# Substitution by substitution: a minibinder for an ESAT-6-like protein

The target is an ESAT-6-like protein from Bacillota, and the sequence used here may be a single domain of it. The binding site runs along its helices and takes in one loop tryptophan.

Target sequence: MAEVVGMSLDEVLNAAKRLRANAASLDDLNVSLNNLRGPLEEAWQAEAGDAASARVDRLALKLKQMSENLISIAEWAEKTEAAFEDYNNRAASVFNGN

The binder has 93 residues and meets this site with two helices.

Starting design: MKDDDDDEEKSDKDRRKEKLKKALDMFEDIKDKYEELDKQDLEDLKEIYKNLRRRSDEEEEEHSELIERIKKYDEIFEDDFDEFKDLFEDFID

Predicted starting complex, target first:
């Protein structure tokens, strides 16, 4: 019972940690996406350059929203595991006669 | 002097064309990396859902919202990359 709970705790926390790492990777992709602005604006004049920049803005916003969603889910998972760990601590205290 | 103007005009057009080709290569690399991250994220999200669902039968409604979030996560970019690529092709041609 405690071993099974401990294995589940490790798996969820490791997945949450990977989600946070992937959020950072999405932030790096966002930087790479924004680096496209210069070449696109130089190659496309006036209205075409504005359209390309607006598309970069929309994709960059969605990458940022996705990164924030991964962080939110990771935080939710971590909070849920912390509550479960608190339950286990109380069970251990009763076992030890507290 | 006038030859310098002609050479500069040709070099500038060739320089912009080369930058666009590099930008397209960079965009394709970004798309490929995103797709790999999306696969990894979907697997991790499923793992979190699976483990937390087993612990709480009373929170079926909260798990339903999590499932809907995971479905929307996978669908967020499906059309946006294609739409941006179409814009790119319209201006390259």
């Amino acid at each position: 019972m405690a071993e099974v709970v401990g294995m589940s705790l490790d798996e969820v926390l490791n997945a949450a940690k990977r989600l946070r790492a992937n959020a950072a990777s999405l932030d790096d992709l966002n930087v790479s996406l924004n680096n496209l602005r210069g070449p696109l604006e130089e190659a496309w004049q006036a209205e075409a350059g504005d359209a390309a920049s607006a598309r970069v803005d929309r994709l960059a916003l969605k990458l940022k929203q996705m990164s924030e969603n991964l962080i939110s889910i990771a935080e939710w998972a971590e909070k849920t595991e912390a509550a479960f760990e608190d339950y286990n601590n109380r069970a251990a205290s009763v076992f030890n006669g507290n | 002097m006038k030859d310098d103007d002609d050479d500069e005009e040709k070099s500038d057009k060739d320089r912009r064309k080369e930058k666009l080709k590099k930008a397209l290569d960079m965009f394709e690399d970004i798309k490929d990396k995103y797709e790999e991250l999306d696969k990894q994220d979907l697997e991790d999200l499923k793992e979190i859902y699976k483990n937390l669902r087993r612990r709480s039968d009373e929170e079926e409604e909260e798990h339903s919202e999590l499932i809907e979030r995971i479905k929307k996560y996978d669908e967020i970019f499906e059309d946006d990359f294609d739409e941006f690529k179409d814009l790119f092709e319209d201006f390259i041609d």

Every structure and binding outcome here comes from a computer prediction, and none was measured in the laboratory. Each variant is compared with its parent, the best design up to that point. All substitutions are in the binder.

## Arg16Trp/Leu66Tyr/Glu83Arg

Problem: What do two new aromatic rings and a charge reversal do?

Solution: Arg16Trp/Leu66Tyr/Glu83Arg is predicted to bind worse than the starting design. In the parent, Arg16 rests on target Ala43, Leu66 on target Trp76, and Glu83 forms a salt bridge with target Arg55. Reversing that charge could cause repulsion, but the variant cannot be placed reliably, and no single substitution can be blamed.

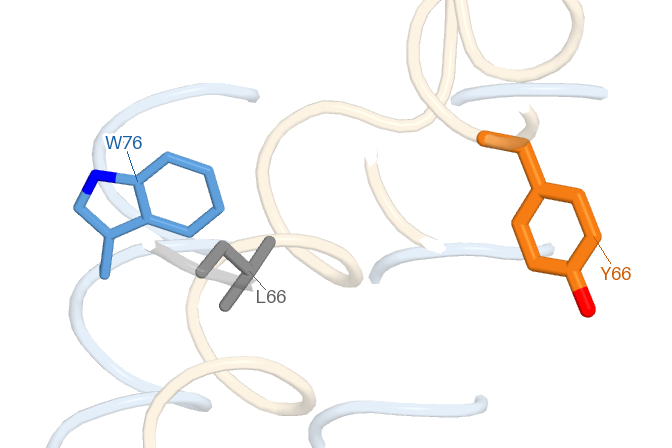
Leu66Tyr beside target Trp76, laid onto the parent's pose, with the old side chain gray, the new one orange and the target residue blue. Each close-up shows one of several predicted models, with close polar atoms joined by dashes; the description keeps to bonds found in a majority of the models.

## Phe88Tyr

Problem: Does one added hydroxyl group matter?

Solution: Phe88Tyr comes out behind in the prediction. The parent's phenylalanine lies against target Leu40 and Trp44. The tyrosine's position is uncertain, but a polar hydroxyl may be costly to bury among such nonpolar neighbors.

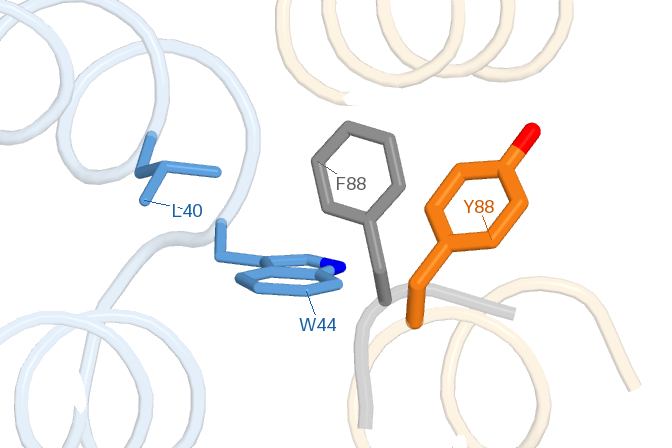
Phe88Tyr with target Leu40 and Trp44.

## Leu52Glu

Problem: How does an acid fare in place of this leucine?

Solution: Leu52Glu is predicted to be harmful. The leucine touches target Trp76 and Thr80. No dependable model of the new complex emerges, though a carboxylate, which prefers water, would plausibly cover the tryptophan less well.

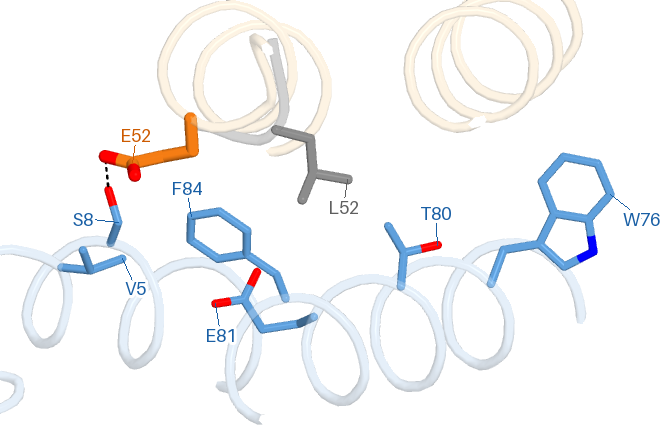
Leu52Glu with target residues including Trp76, Thr80 and Glu81.

## Phe27Ser/Arg55Met/Glu83Asp

Problem: What follows from removing a ring, removing a charge and shortening an acid?

Solution: Phe27Ser/Arg55Met/Glu83Asp is expected to be a far weaker binder. In the parent, Phe27 covers target Leu36 and Glu83 pairs with target Arg55. The binder's own Arg55 forms a salt bridge with target Glu81, hydrogen-bonds to the backbone of target Ser8 and leans on target Phe84. Any of these contacts could suffer, but the variant's placement is too uncertain to say which.

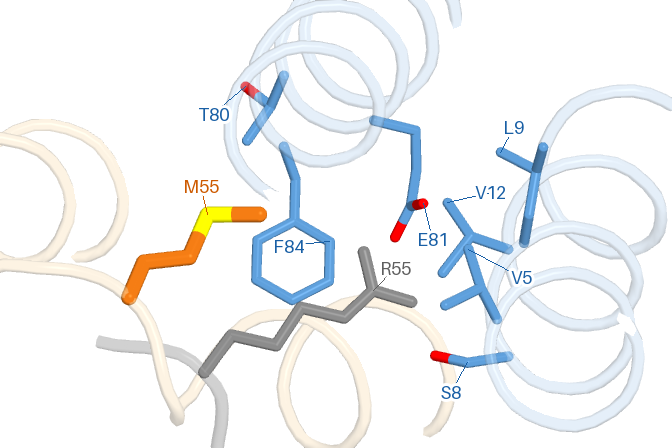
Arg55Met with target residues including Ser8, Glu81 and Phe84.

## Leu37Ala/Asp44Glu/Glu83Ile

Problem: What if a leucine shrinks, one acid lengthens and another turns nonpolar?

Solution: Leu37Ala/Asp44Glu/Glu83Ile falls far behind in the prediction. The parent's Leu37 sits against target Asn22, Ser25 and Leu26, while its Asp44 and Glu83 pair with target Arg18 and Arg55, respectively. Lost packing and charge pairing may add up, although there is no trustworthy pose to confirm it.

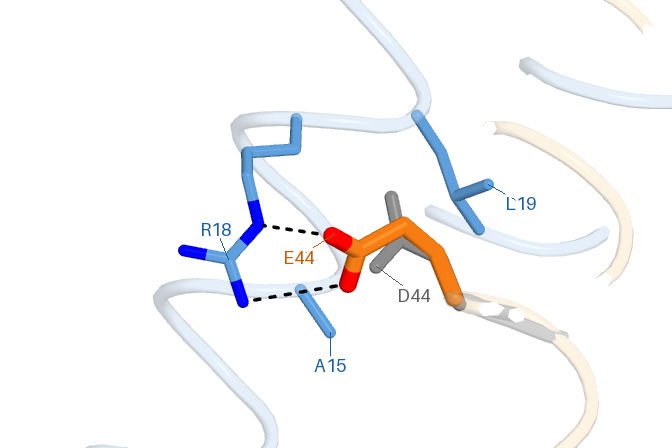
Asp44Glu with target Ala15, Arg18 and Leu19.

## Leu20Ile

Problem: What does moving the branch in a side chain do?

Solution: With Leu20Ile, the design is predicted to bind worse. The leucine contacts target Ala43 and Trp44. Isoleucine is just as large and nonpolar, and with no reliable placement for the variant, the contacts do not explain the result.

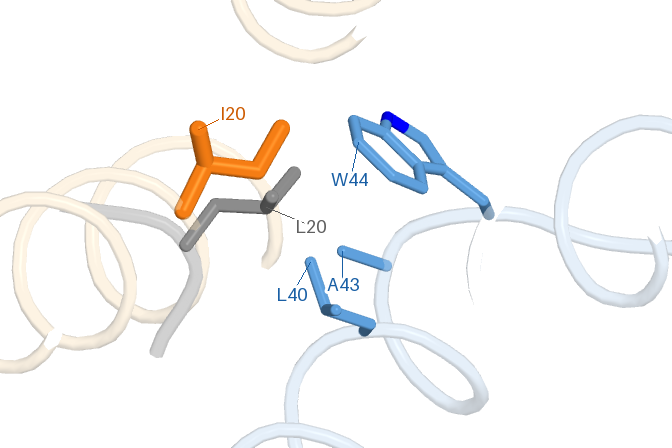
Leu20Ile with target Leu40, Ala43 and Trp44.

## Arg55Lys/Glu83Arg

Problem: How does a charge-preserving swap combine with a charge reversal?

Solution: Arg55Lys/Glu83Arg is expected to be a weaker binder, so the starting design remains the parent. Lysine could still pair with target Glu81 but lacks arginine's flat, hydrogen-bonding head. Binder Arg83 would put a positive charge where an acid faced target Arg55. Both are inferences from the parent, since the new arrangement is unresolved.

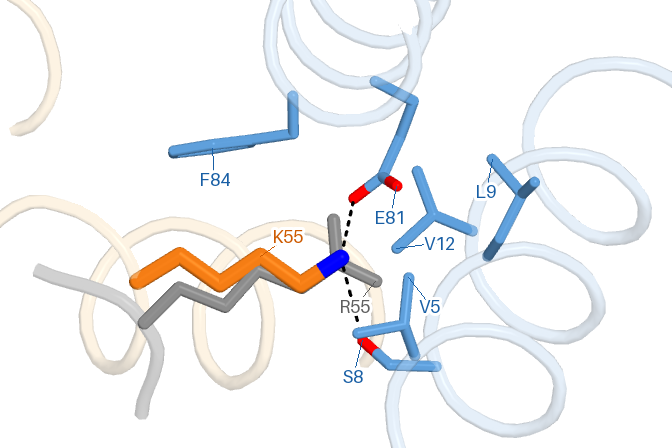
Arg55Lys with target residues including Ser8, Glu81 and Phe84.

## Glu47Ile/Leu87Met

Problem: What happens when an acid becomes nonpolar and a leucine becomes methionine?

Solution: Glu47Ile/Leu87Met is predicted to bind better and becomes the parent. Binder Glu47 sits near target Glu11, a like charge, whereas the isoleucine packs against that glutamate and target Ala15. Binder Met87 keeps the leucine's contacts with target Ala52 and Arg55 and also reaches target Trp44 and Ala51.

Elsewhere, binder Gln40 gains a hydrogen bond to target Asn22, while binder Arg55 loses its bond to target Ser8. Relief of repulsion and methionine's flexible reach may both help, but their shares cannot be separated.

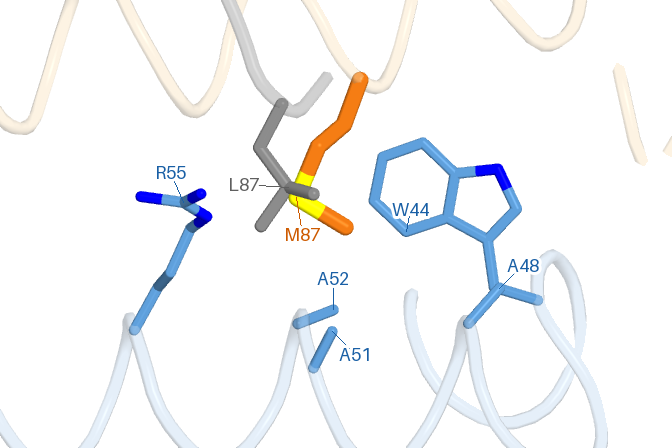
Leu87Met with target Trp44, Ala48, Ala51, Ala52 and Arg55.

## Arg16Lys/Asp44Asn/Asp80Ala

Problem: What comes of neutralizing two aspartates and trading arginine for lysine?

Solution: Arg16Lys/Asp44Asn/Asp80Ala comes out about level in the prediction and is not kept. Binder Asn44 still lies against target Ala15, Arg18 and Leu19, without the salt bridge. Binder Ala80 gives up a bridge to target Arg58, and Lys16 only grazes target Glu42 and Ala43. Either the lost bridges matter little, or new contacts, such as binder Asp90 pairing with target Arg55, compensate.

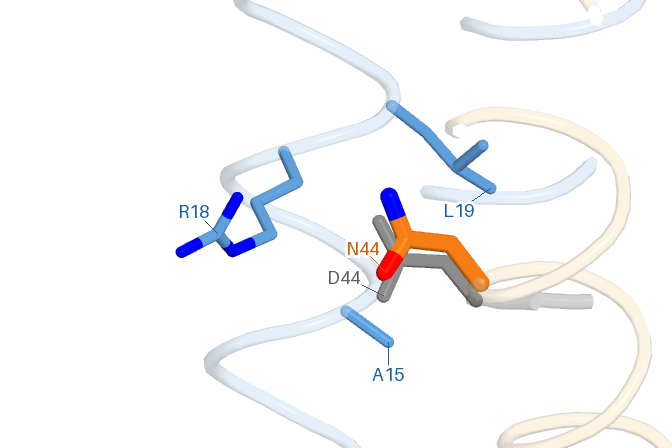
Asp44Asn with target Ala15, Arg18 and Leu19.

## Leu20Met/Tyr34Trp/Arg69Gln

Problem: How do a longer chain, a larger ring and a neutral amide fare together?

Solution: Leu20Met/Tyr34Trp/Arg69Gln is predicted to be harmless but no help, so the parent stays. Binder Met20 adds target Leu40 to the leucine's contacts. Where Tyr34 packs against target Leu26 and Leu63, tryptophan only brushes the surface, and Gln69 loses a faint contact with target Asn69. Small gains and losses may cancel.

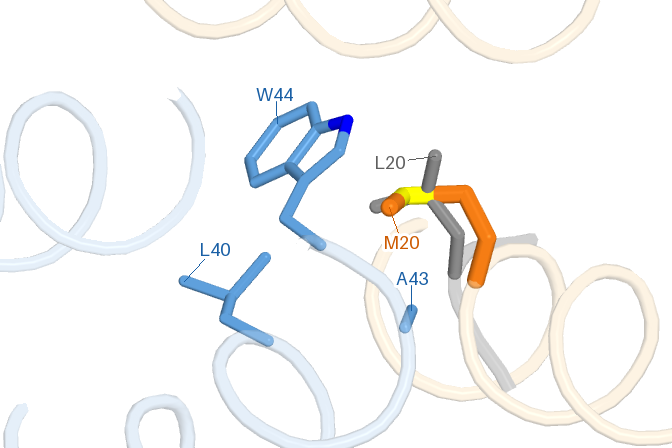
Leu20Met with target Leu40, Ala43 and Trp44.

## Phe77Ile

Problem: What does a smaller, branched side chain do in place of this ring?

Solution: Phe77Ile comes out ahead in the prediction and is carried forward. The isoleucine keeps target Lys62 and Leu63 as neighbors and exchanges target Leu59 for Met66. Binder Phe81 now covers target Leu59, and binder Tyr73 meets target Gln65. The compact side chain may let the neighboring rings settle more comfortably on the target helix.

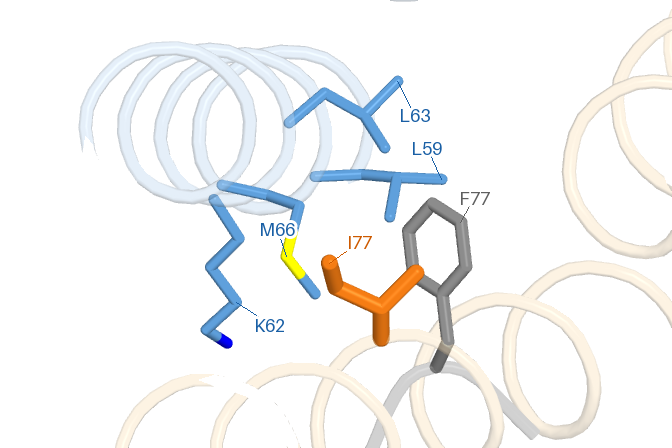
Phe77Ile with target Leu59, Lys62, Leu63 and Met66.

## Leu37Phe/Leu45Ala

Problem: What if one leucine grows while another shrinks?

Solution: Leu37Phe/Leu45Ala is predicted to be harmful and is dropped. Binder Phe37 reaches target Leu29 but leaves target Leu26. Binder Ala45 hardly reaches target Ile73, which the leucine covers. The Gln40 hydrogen bond to target Asn22 and the salt bridge to target Glu81 also disappear. A poorly fitting ring, a cavity or both could be responsible.

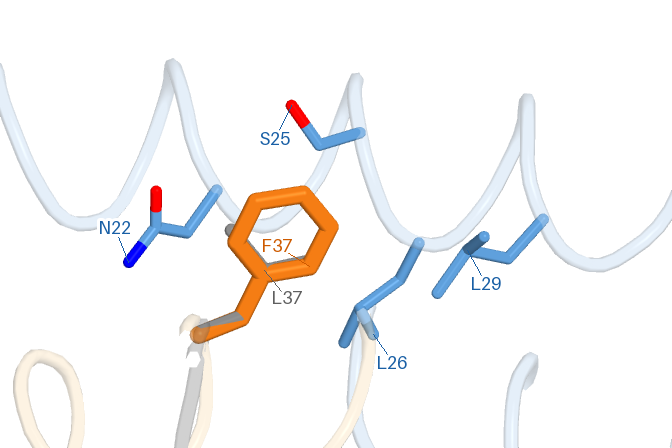
Leu37Phe with target Asn22, Ser25, Leu26 and Leu29.

## Ile30Ser/Leu66Tyr/Phe81Glu

Problem: How does the interface respond to three more polar side chains?

Solution: Ile30Ser/Leu66Tyr/Phe81Glu is predicted to bind far worse. Binder Ile30 nestles among target Leu29, Ser32, Leu33 and Leu36, a patch that serine only skims. Binder Glu81 loses the ring's hold on target Leu59, and position 66 shifts from target Ile73 to Trp76. Uncovering the target's leucines is a likely cause, though no substitution is tested alone.

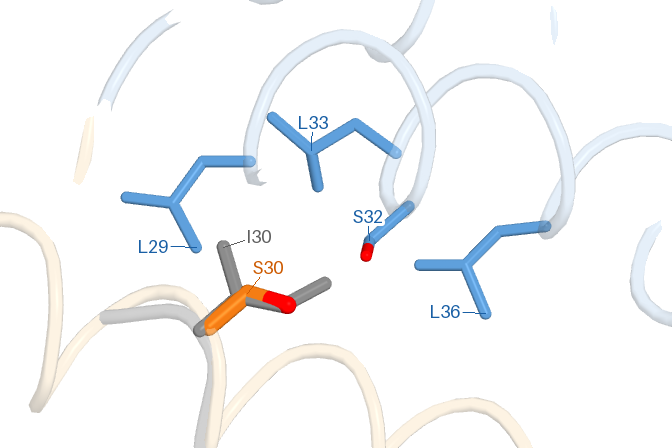
Ile30Ser with target Leu29, Ser32, Leu33 and Leu36.

## Leu37Ile/Asp41Thr/Leu66His

Problem: What do two beta-branched residues and a histidine do?

Solution: Leu37Ile/Asp41Thr/Leu66His is expected to be a far stronger binder and becomes the parent. Binder Ile37 retains target Asn22, Ser25 and Leu26 and adds Leu29. Binder Thr41 preserves the aspartate's hydrogen bond to target Asn22 and its contact with target Leu70, while binder Leu45 takes over target Leu19. Binder His66 touches target Trp76 as well as Ile73.

Threonine may suit this partly nonpolar spot because it hydrogen-bonds without burying a charge. The broader packing of the other two could matter as much, so the credit belongs to the set.

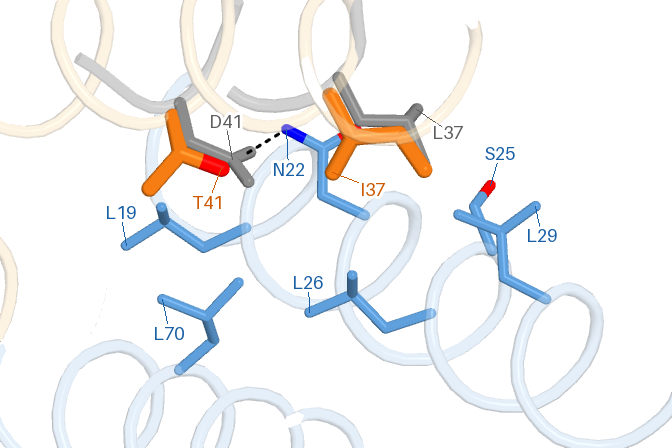
Leu37Ile/Asp41Thr with target Leu19, Asn22, Ser25, Leu26, Leu29 and Leu70.

## Arg16Lys

Problem: Does the choice of basic residue matter here?

Solution: Arg16Lys leaves predicted binding about the same and is not adopted. Arginine rests on target Ala43, which lysine scarcely reaches, suggesting that this contact contributes little.

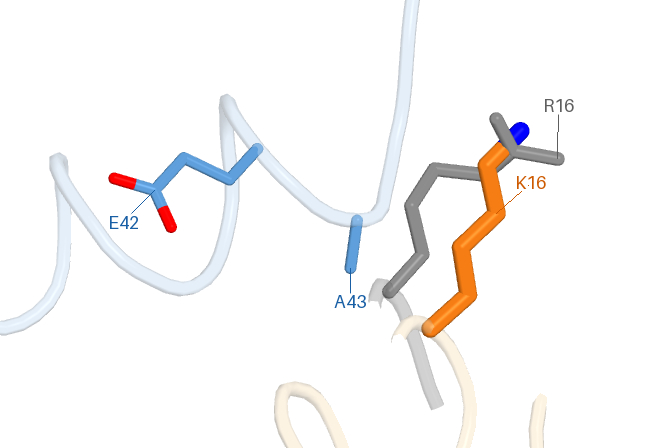
Arg16Lys with target Glu42 and Ala43.

## Gln40Asn

Problem: What is the effect of shortening this amide?

Solution: Gln40Asn is predicted to be harmless, and the parent stays. In this parent the glutamine makes only glancing contact with target Asn22. Asparagine does likewise, so there seems little to lose.

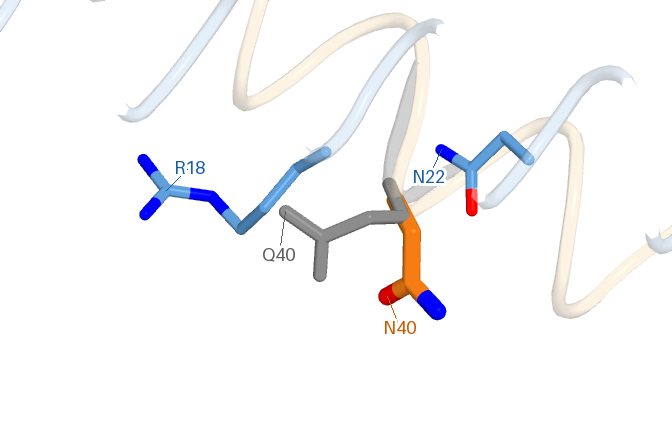
Gln40Asn with target Arg18 and Asn22.

## Leu52Phe

Problem: How does an aromatic ring fare at this position?

Solution: Leu52Phe roughly ties with the parent in the prediction and is not kept. The ring retains target Trp76 and adds target Val12, Ala77 and Thr80, yet the extra contacts bring no clear benefit. Together with Leu52Glu, this suggests that nonpolar character matters more here than size.

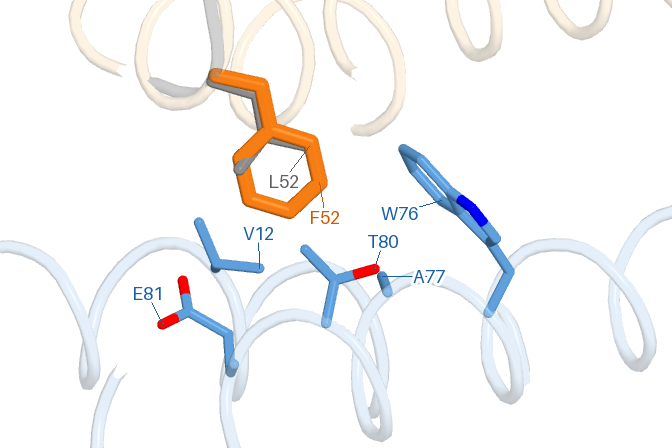
Leu52Phe with target Val12, Trp76, Ala77, Thr80 and Glu81.

## Leu20Ile in the current parent

Problem: What does this substitution do now that other positions have changed?

Solution: Leu20Ile is expected to bind about as well as the parent, which is retained. Both side chains contact target Ala43 and Trp44. The same substitution is predicted to harm the starting design, so a better fit elsewhere may make the interface more forgiving.

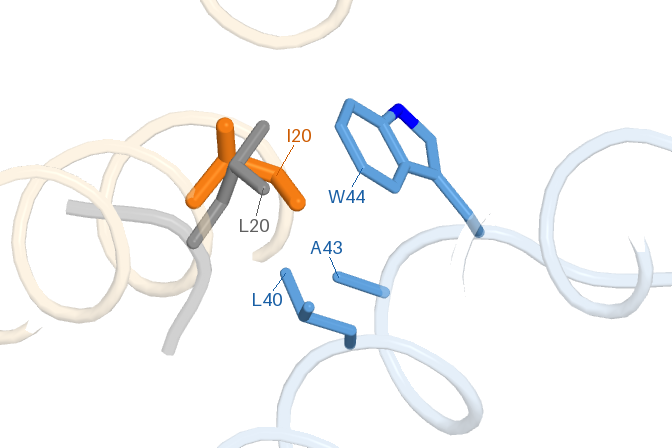
Leu20Ile with target Leu40, Ala43 and Trp44.

## The resulting design

The best design carries Leu37Ile/Asp41Thr/Glu47Ile/Leu66His/Phe77Ile/Leu87Met. It is predicted to bind far better than the start, and its interface is modelled with confidence.

Final sequence: MKDDDDDEEKSDKDRRKEKLKKALDMFEDIKDKYEEIDKQTLEDLKIIYKNLRRRSDEEEEEHSEHIERIKKYDEIIEDDFDEFKDMFEDFID

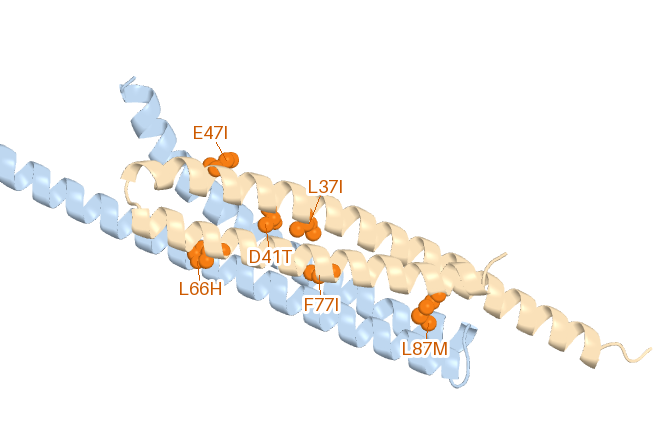
The whole final complex, with the target pale blue, the binder pale orange and the side chains that differ from the start as orange spheres.

## What this target wants from a binder

The predictions favor a long, mostly nonpolar face across both binder helices. On the first, Ile30 and Ile37 cover the target's leucine-rich stretch from Leu26 to Leu36, Leu45 meets target Leu19 and Ile73, and leucine or phenylalanine at 52 meets target Trp76. On the second, isoleucine is preferred to phenylalanine at 77, Phe81 covers target Leu59, and Met87 and Phe88 gather around target Trp44.

The favored designs also have an uncharged hydrogen-bonding residue at binder position 41 for target Asn22, a nonpolar residue at 47 beside target Glu11, and histidine at 66 against target Ile73 and Trp76, though each arrives with other substitutions. They keep binder Arg55 paired with target Glu81, and binder Glu83 with target Arg55. Every variant altering either pair comes out behind, always with several changes at once. Binder positions 16 and 40 accept conservative swaps, as does 20 in the later parents.

The predictions argue against a charge at binder position 52 or a hydroxyl on the ring at 88. With less certainty, they also disfavor small or polar replacements at 27, 30, 37, 45 and 81, a bulky ring at 37, and like charges facing target Glu11 or Arg55.